Mutating a minibinder against a 2'-5' RNA ligase family protein

The target is a 2'-5' RNA ligase family protein from Anaerolineaceae, or possibly one domain of it.

Target sequence: MYAIISEIDEQSGEKVNQIWQKLCEACDLGAVYTTPTPHFTWLTAEELDVEKTKLILSTLVENSPDISTHTFGLGLFSGGHPVLFLPLVKTIEMIQFHQHIWKEISPYAKDLNKYYSPEYWLPHITLAFKDINRENLACAINEIGFEKIELNVSMTSLEIAEHEDEKIWTILERFPVKN

Starting binder sequence: LDYEPFKEYMTEAELRQLMQDALDLRREKGGDITVAEFAKIAFSYGAPYRMLQALLQEYIKLVEAQ

A model of the two together, with the target as the first chain:
Amino acid sequence: MYAIISEIDEQSGEKVNQIWQKLCEACDLGAVYTTPTPHFTWLTAEELDVEKTKLILSTLVENSPDISTHTFGLGLFSGGHPVLFLPLVKTIEMIQFHQHIWKEISPYAKDLNKYYSPEYWLPHITLAFKDINRENLACAINEIGFEKIELNVSMTSLEIAEHEDEKIWTILERFPVKN
Amino acid sequence: LDYEPFKEYMTEAELRQLMQDALDLRREKGGDITVAEFAKIAFSYGAPYRMLQALLQEYIKLVEAQ
Repeated sequence: MYAIISEIDEQSGEKVNQIWQKLCEACDLGAVYTTPTPHFTWLTAEELDVEKTKLILSTLVENSPDISTHTFGLGLFSGGHPVLFLPLVKTIEMIQFHQHIWKEISPYAKDLNKYYSPEYWLPHITLAFKDINRENLACAINEIGFEKIELNVSMTSLEIAEHEDEKIWTILERFPVKN
Repeated sequence: LDYEPFKEYMTEAELRQLMQDALDLRREKGGDITVAEFAKIAFSYGAPYRMLQALLQEYIKLVEAQ
């Protein structure tokens, strides 16, 4: 499985890390550490032409818009495997850049996850996943649900991530955004 | 044990002890430890969050070599 992700500015990343560590120490929520450093995701696919994707991303990052947005509050993807997250507000720039990435990468991908398509995409920064249960979800809400979490988030990179085994995501390539 | 990626953040002795503490906890539990349990061990050695994934990968390699 592959993902196209962006890392976020240092200040926002540090705040997300403070939340990650608080949830780990207080609530035994640590599965998030199997994912890359604080990030958000543009696209996931089961199969990807990695070499063609590298070329596309290297070109995109040279002319990328300044992707800046904000978050406020908490989100939960409900179900048998809940995900706790910080939702990102979709700006016009984010919508357009996401549509562009999707269009450029789709010919070189197979089994694209429809929940990352332009129709369904809800951009977010994951706080906890996989190891959530009823008790530690309640713990998480008590720890951070009364904190006013508002971040100004800027994209700092485009990256290709791979999930070769069930346990760890790895970064195959990183393209820093130019100022 | 590949120490080079961690040399800016801890000594080799600290890395070896970190990994041994994780392996000891795994042995005491009679099975795999959780990622949260590993992360707490790493925090006790002052590991910065950016190193957690790399530390976890190294631990997994040690477990698989057993």

Every structure here is a prediction, and every verdict on binding is computed from those structures rather than measured.

1. The binder with Tyr49Pro + Gln53Tyr is predicted to bind more avidly than the starting design. Both mutations sit in helix 3. Pro49 keeps the target's Asn17, exchanging Thr37 and Pro38 for Gln21. Gln53 hydrogen-bonded to the target backbone at Thr34, Thr35 and Trp169; Tyr53 retains only the Trp169 bond but lies against Thr34, Thr35, Pro36 and Ile168. Binder Leu56 also gains target Thr34. Broader packing may outweigh the lost bonds, though neither mutation can be credited alone. This design becomes the incumbent.

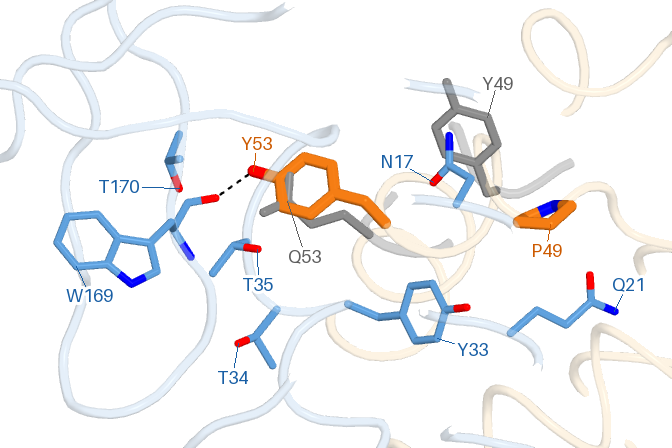
Tyr49Pro + Gln53Tyr near target Asn17, Gln21, Thr34, Thr35 and Trp169, with old side chains gray, new ones orange and target residues blue. In every panel, a dashed line is a polar contact in that particular model; the text counts only contacts that most of the models share.

2. With Pro49His + Gln57Val, predicted affinity is essentially preserved. His49 gives up the target's Gln21, stays against Asn17 and adds a hydrogen bond to Glu14. Further along helix 3, the shorter Val57 only grazes target Ile168, which binder Leu56 also loses. The polar gain and packing losses may cancel. The incumbent stays.

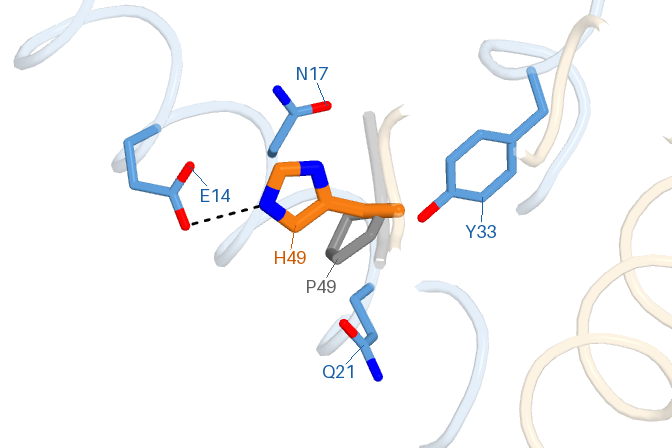
Pro49His beside target Glu14, Asn17 and Gln21.

3. Ala39Asn + Ile60Val is predicted to bind far worse than the incumbent. Ala39, in helix 2, rested against the target's Tyr33; Asn39 instead hydrogen-bonds to the backbone of Gly30. Val60, in helix 3, still reaches target Ile168. The binder shifts, and helix 2 loses contacts with target Cys24, Asp28 and Gly30. I suspect the polar amide fits poorly where a methyl met a ring.

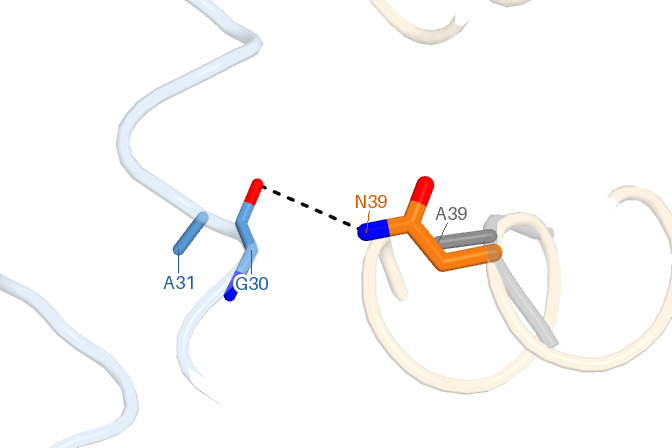
Ala39Asn near target Gly30 and Ala31, with the old binder superimposed on the new pose.

4. In the calculations, Val35Pro appears to compromise binding severely. Val35, in helix 2, covered the target's Gly30, Ala31 and Thr34, and proline misses Gly30. The binder repositions: Pro49 leaves target Asn17 and Gln21 for Tyr33, which binder Leu52 loses. Proline's constrained backbone and missing amide hydrogen may disturb how the helix sits.

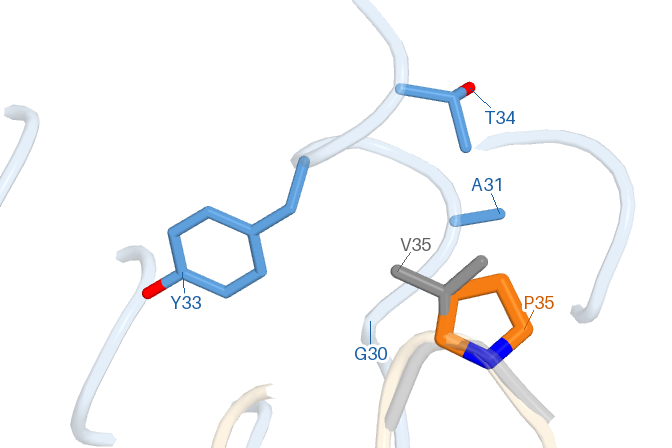
Val35Pro beside target Gly30, Ala31 and Thr34.

5. Ala39Trp + Ile60Gln greatly weakens predicted binding. The binder cannot be placed reliably, so there are no new contacts to read. An indole may be too large for alanine's spot against target Tyr33, while glutamine makes a hydrophobic partner of target Ile168 polar. Either could be responsible.

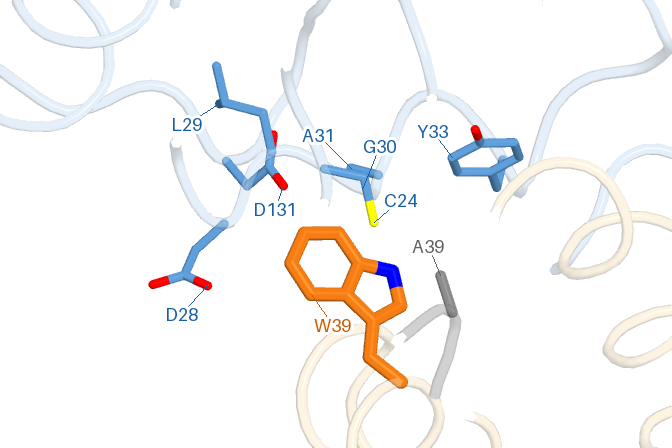
Ala39Trp with target Cys24, Asp28, Gly30 and Tyr33.

6. The binder with Val35His + Ala36Ile is expected to bind far less avidly than the incumbent. Again, no dependable binding mode emerges. The original helix 2 residues lay against the target's Gly30, Ala31 and Thr34, and against Asp28, respectively. Enlarging both plausibly prevents that close approach.

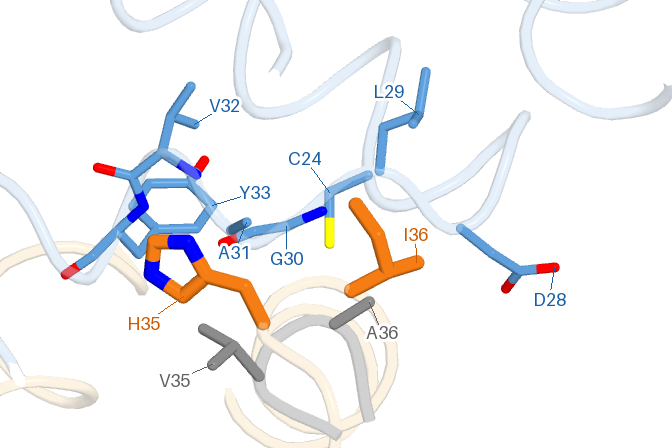
Val35His + Ala36Ile, overlaid on the earlier design's pose, near target Asp28, Gly30 and Ala31.

7. With Ala36Arg + Tyr53Phe, computed affinity drops steeply. Arg36 looks attractive, forming a salt bridge with target Asp28 and reaching Leu29 and Gly30. Phe53, however, loses the hydrogen bond to the target's Trp169 backbone, along with Thr34 and Pro36. Binder Val35, Phe43 and Leu56 also shed contacts. The missing hydroxyl is a reasonable suspect, though arginine's bulk may contribute.

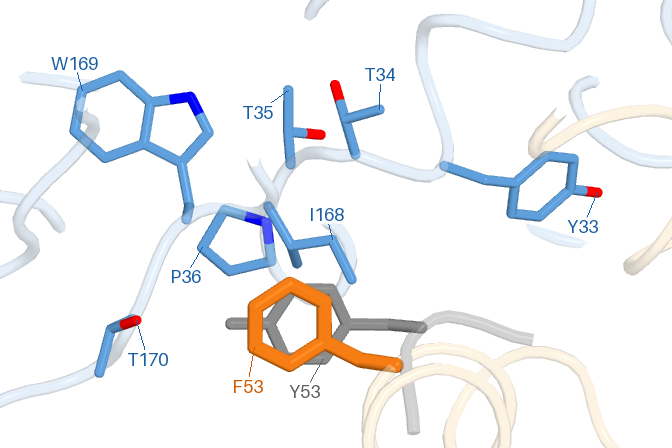
Tyr53Phe among target Thr34, Thr35, Pro36, Ile168 and Trp169.

8. Leu52Phe is judged far worse than the incumbent in predicted binding. Both side chains meet the target's Tyr33 from helix 3, so the contacts do not explain the loss. My guess is that a larger, rigid ring crowds the tyrosine.

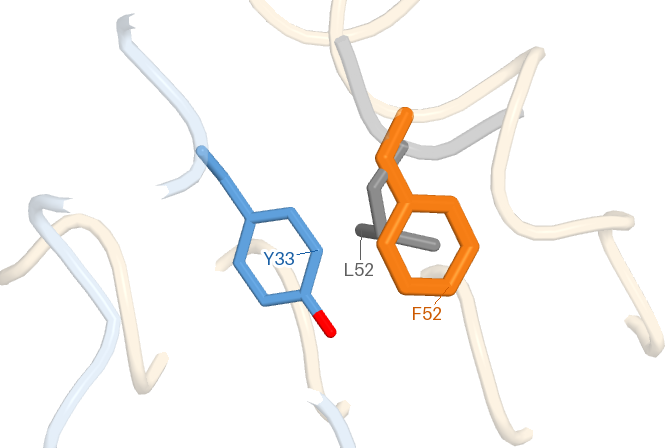
Leu52Phe beside target Tyr33.

9. In the models, Ala39Met + Leu52Met appears to compromise binding. Both methionines keep the target's Tyr33, and Met39 adds Cys24, while binder Pro49 loses target Gln21. The chemistry remains hydrophobic, but two long side chains around one ring may hold the binder slightly away.

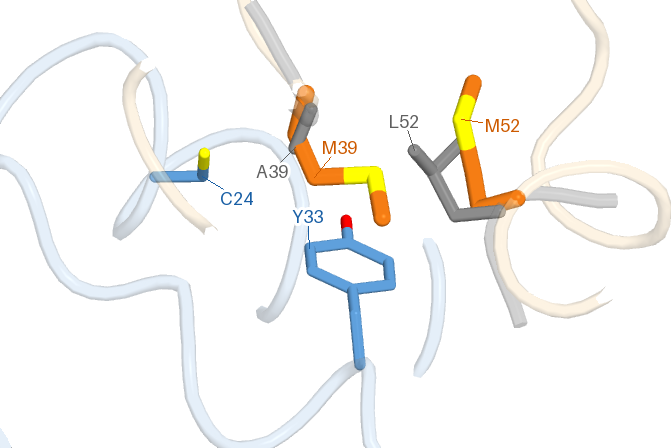
Ala39Met + Leu52Met with target Cys24 and Tyr33.

10. Ala36Trp + Tyr53Ser sharply weakens modelled binding. The complex is too uncertain to interpret. Tryptophan puts considerable bulk where alanine met target Asp28. Serine has a hydroxyl, but is probably too short to reproduce tyrosine's packing or its bond to the target's Trp169 backbone.

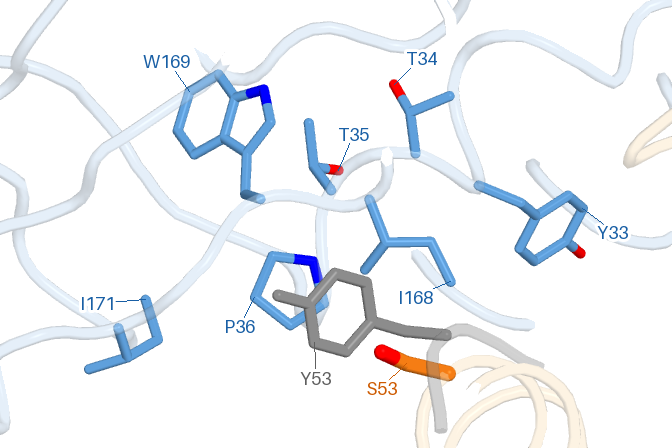
Tyr53Ser near target Thr34, Thr35, Pro36, Ile168 and Trp169.

11. The binder with Arg50Lys + Leu56Met is predicted to bind much less avidly than the incumbent. Position 50 only brushes target Asn17 with either side chain. Leu56 sat against the target's Thr34 and Ile168, whereas Met56 makes just glancing contact with Tyr33 and Ile168. Losing leucine's branched shape seems the likelier cause.

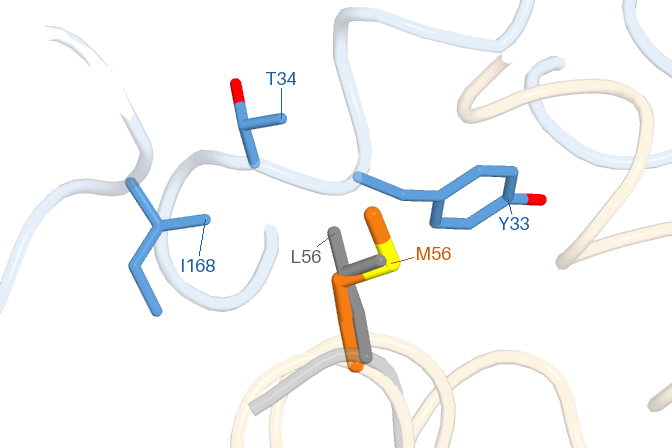
Leu56Met near target Tyr33, Thr34 and Ile168.

12. With Phe43Asn, expected affinity falls a long way. From helix 2, Phe43 spanned the target's Gln21, Cys24, Glu25 and Tyr33. Asn43 hydrogen-bonds to Tyr33 and, through backbone, to Gln21, but loses Cys24. The binder shifts, pulling Ala36 off target Asp28 and Lys40 off Cys24. The new bonds apparently cannot replace a broad nonpolar ring.

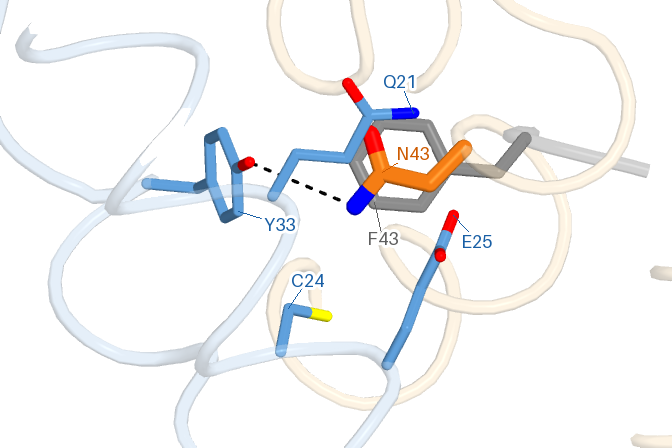
Phe43Asn with target Gln21, Cys24, Glu25 and Tyr33.

13. Tyr53Arg comes out roughly equivalent to the incumbent in predicted binding. Arginine loses the target's Pro36 but keeps Thr34, Thr35, Ile168 and the hydrogen bond to the Trp169 backbone. This suggests that reach and a hydrogen-bond donor matter more here than aromaticity. Tyr53 is retained.

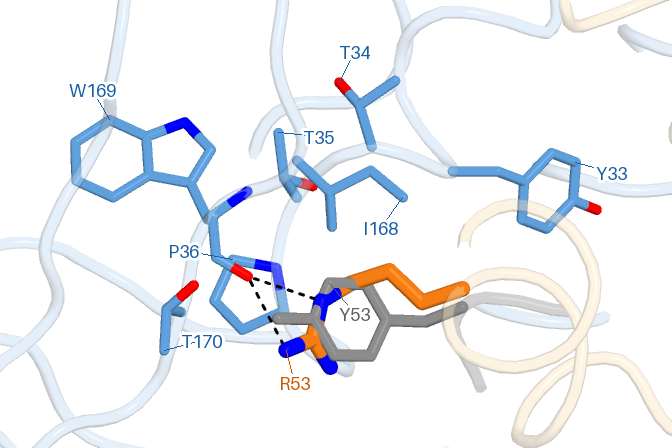
Tyr53Arg among target Thr34, Thr35, Pro36, Ile168 and Trp169.

14. Computationally, Val35Leu + Phe43Ile appears very damaging to binding. No trustworthy placement is found. Although both mutations stay hydrophobic, leucine adds length against the target's Gly30 and Ala31, and isoleucine lacks the flat face that covered Cys24 and Tyr33. Shape probably matters at one or both sites.

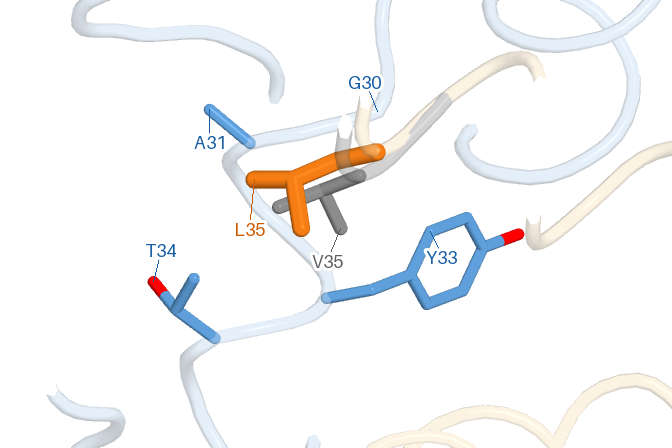
Val35Leu near target Gly30, Ala31, Tyr33 and Thr34.

15. Leu52Ala strengthens predicted binding. Alanine still touches the target's Tyr33, and binder Val35 now reaches that ring too. Together with the Leu52Phe result, this suggests that leucine is already somewhat large, and that trimming it lets the binder settle around the tyrosine. This design becomes the incumbent.

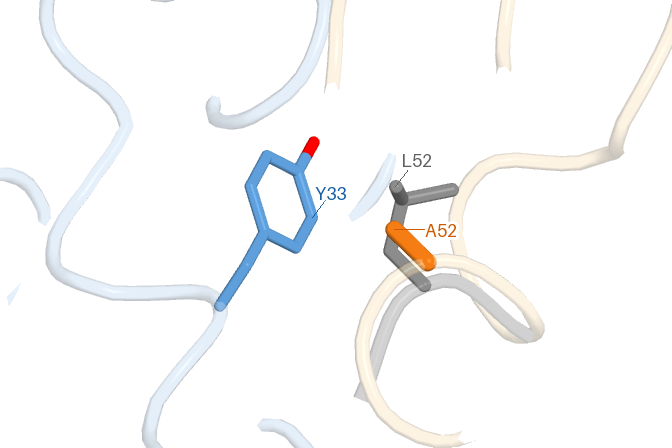
Leu52Ala beside target Tyr33.

16. The binder with Ala52Val + Ala54Asp is expected to bind more avidly than the incumbent. Val52 keeps target Tyr33, while position 54, also in helix 3, makes no consistent target contact before or after. The contacts leave the gain unexplained. Valine may fill the space better than alanine without leucine's length, but an indirect effect of aspartate is also possible. Both mutations are carried forward.

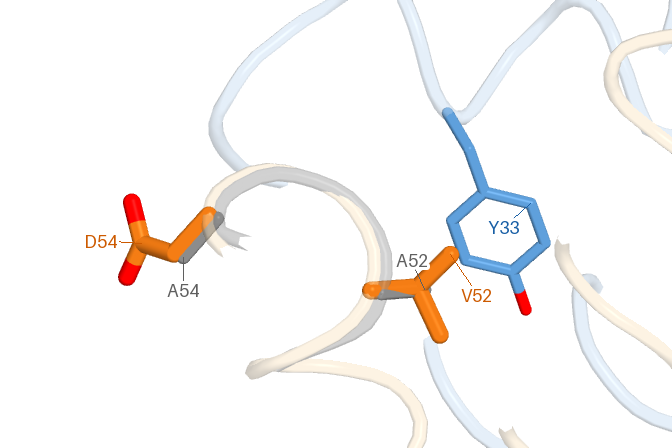
Ala52Val + Ala54Asp with target Tyr33.

17. With Ala39Tyr + Phe43His, modelled affinity drops heavily. Tyr39 extends from the target's Tyr33 to Cys24 and Glu25, hydrogen-bonding to the latter, while His43 merely skims Glu25. Binder Val35 loses target Tyr33 and Thr34, and Lys40 loses Cys24. The new tyrosine takes over part of phenylalanine's footprint, apparently at the expense of the rest of helix 2.

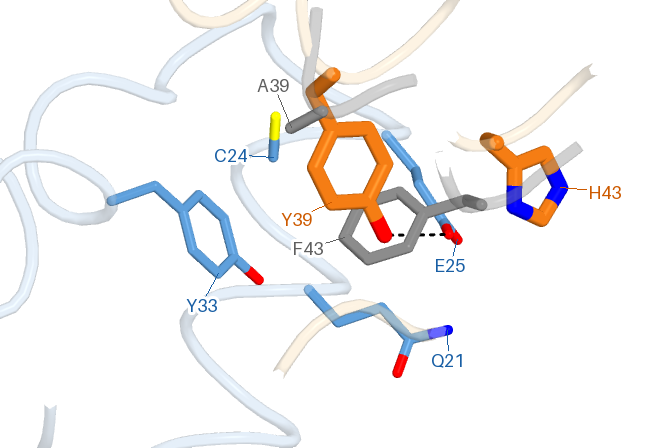
Ala39Tyr + Phe43His near target Gln21, Cys24, Glu25 and Tyr33.

18. Val35Thr + Lys40Arg is predicted to bind far worse than the incumbent. The binder's Thr35 hydrogen-bonds to the target's Ala31 backbone but loses Tyr33 and Thr34. Arg40 keeps the salt bridge to target Asp28, yet trades lysine's packing against Cys24 and Glu25 for a bond to the Cys24 backbone. Binder Ile60 also loses target Ile168. Once more, added hydrogen bonds seem poor compensation for lost packing.

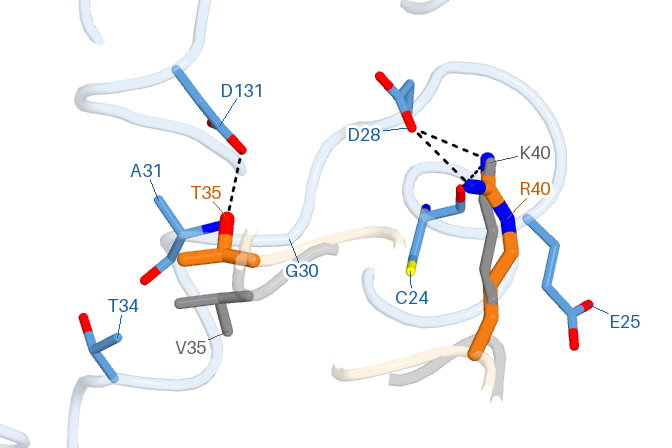
Val35Thr + Lys40Arg with target Cys24, Glu25, Asp28, Ala31 and Thr34.

The best binder overall is design 16, which carries Tyr49Pro + Leu52Val + Gln53Tyr + Ala54Asp relative to the start. Its interface is modelled with confidence, and its predicted binding is far better than the starting design's.

Final binder sequence: LDYEPFKEYMTEAELRQLMQDALDLRREKGGDITVAEFAKIAFSYGAPPRMVYDLLQEYIKLVEAQ

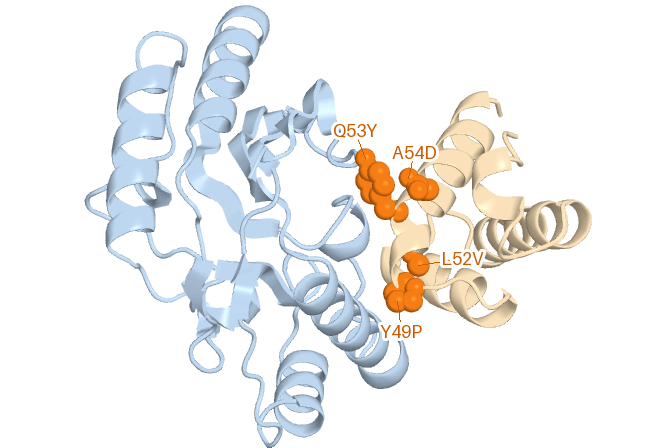
The whole final complex, with the target pale blue, the binder pale orange and side chains that differ from the start as orange spheres.

The predictions favor a binder that closely surrounds the target's Tyr33 with nonpolar side chains: compact ones at 35, 39 and 52 (valine, alanine, and valine or alanine) and a broad phenylalanine at 43, which also covers target Gln21, Cys24 and Glu25. Binder Ala36 and Lys40 meet target Asp28, the lysine through a salt bridge. Every design that alters helix 2 fares worse, although most carry paired mutations, so individual blame is uncertain.

On helix 3, the models favor a long side chain at 53, tyrosine or arginine, that lies along target Thr34, Thr35 and Ile168 and hydrogen-bonds to the Trp169 backbone. Binder Leu56 and Ile60 supply hydrophobic contact with target Ile168, and Glu64 forms a salt bridge with target Lys167 in the final model. Positions 49 and 57 seem more forgiving. The predictions argue against bulk at 35, 36, 39 or 52, against proline at 35, and against giving up close packing around the target's Tyr33 for extra hydrogen bonds.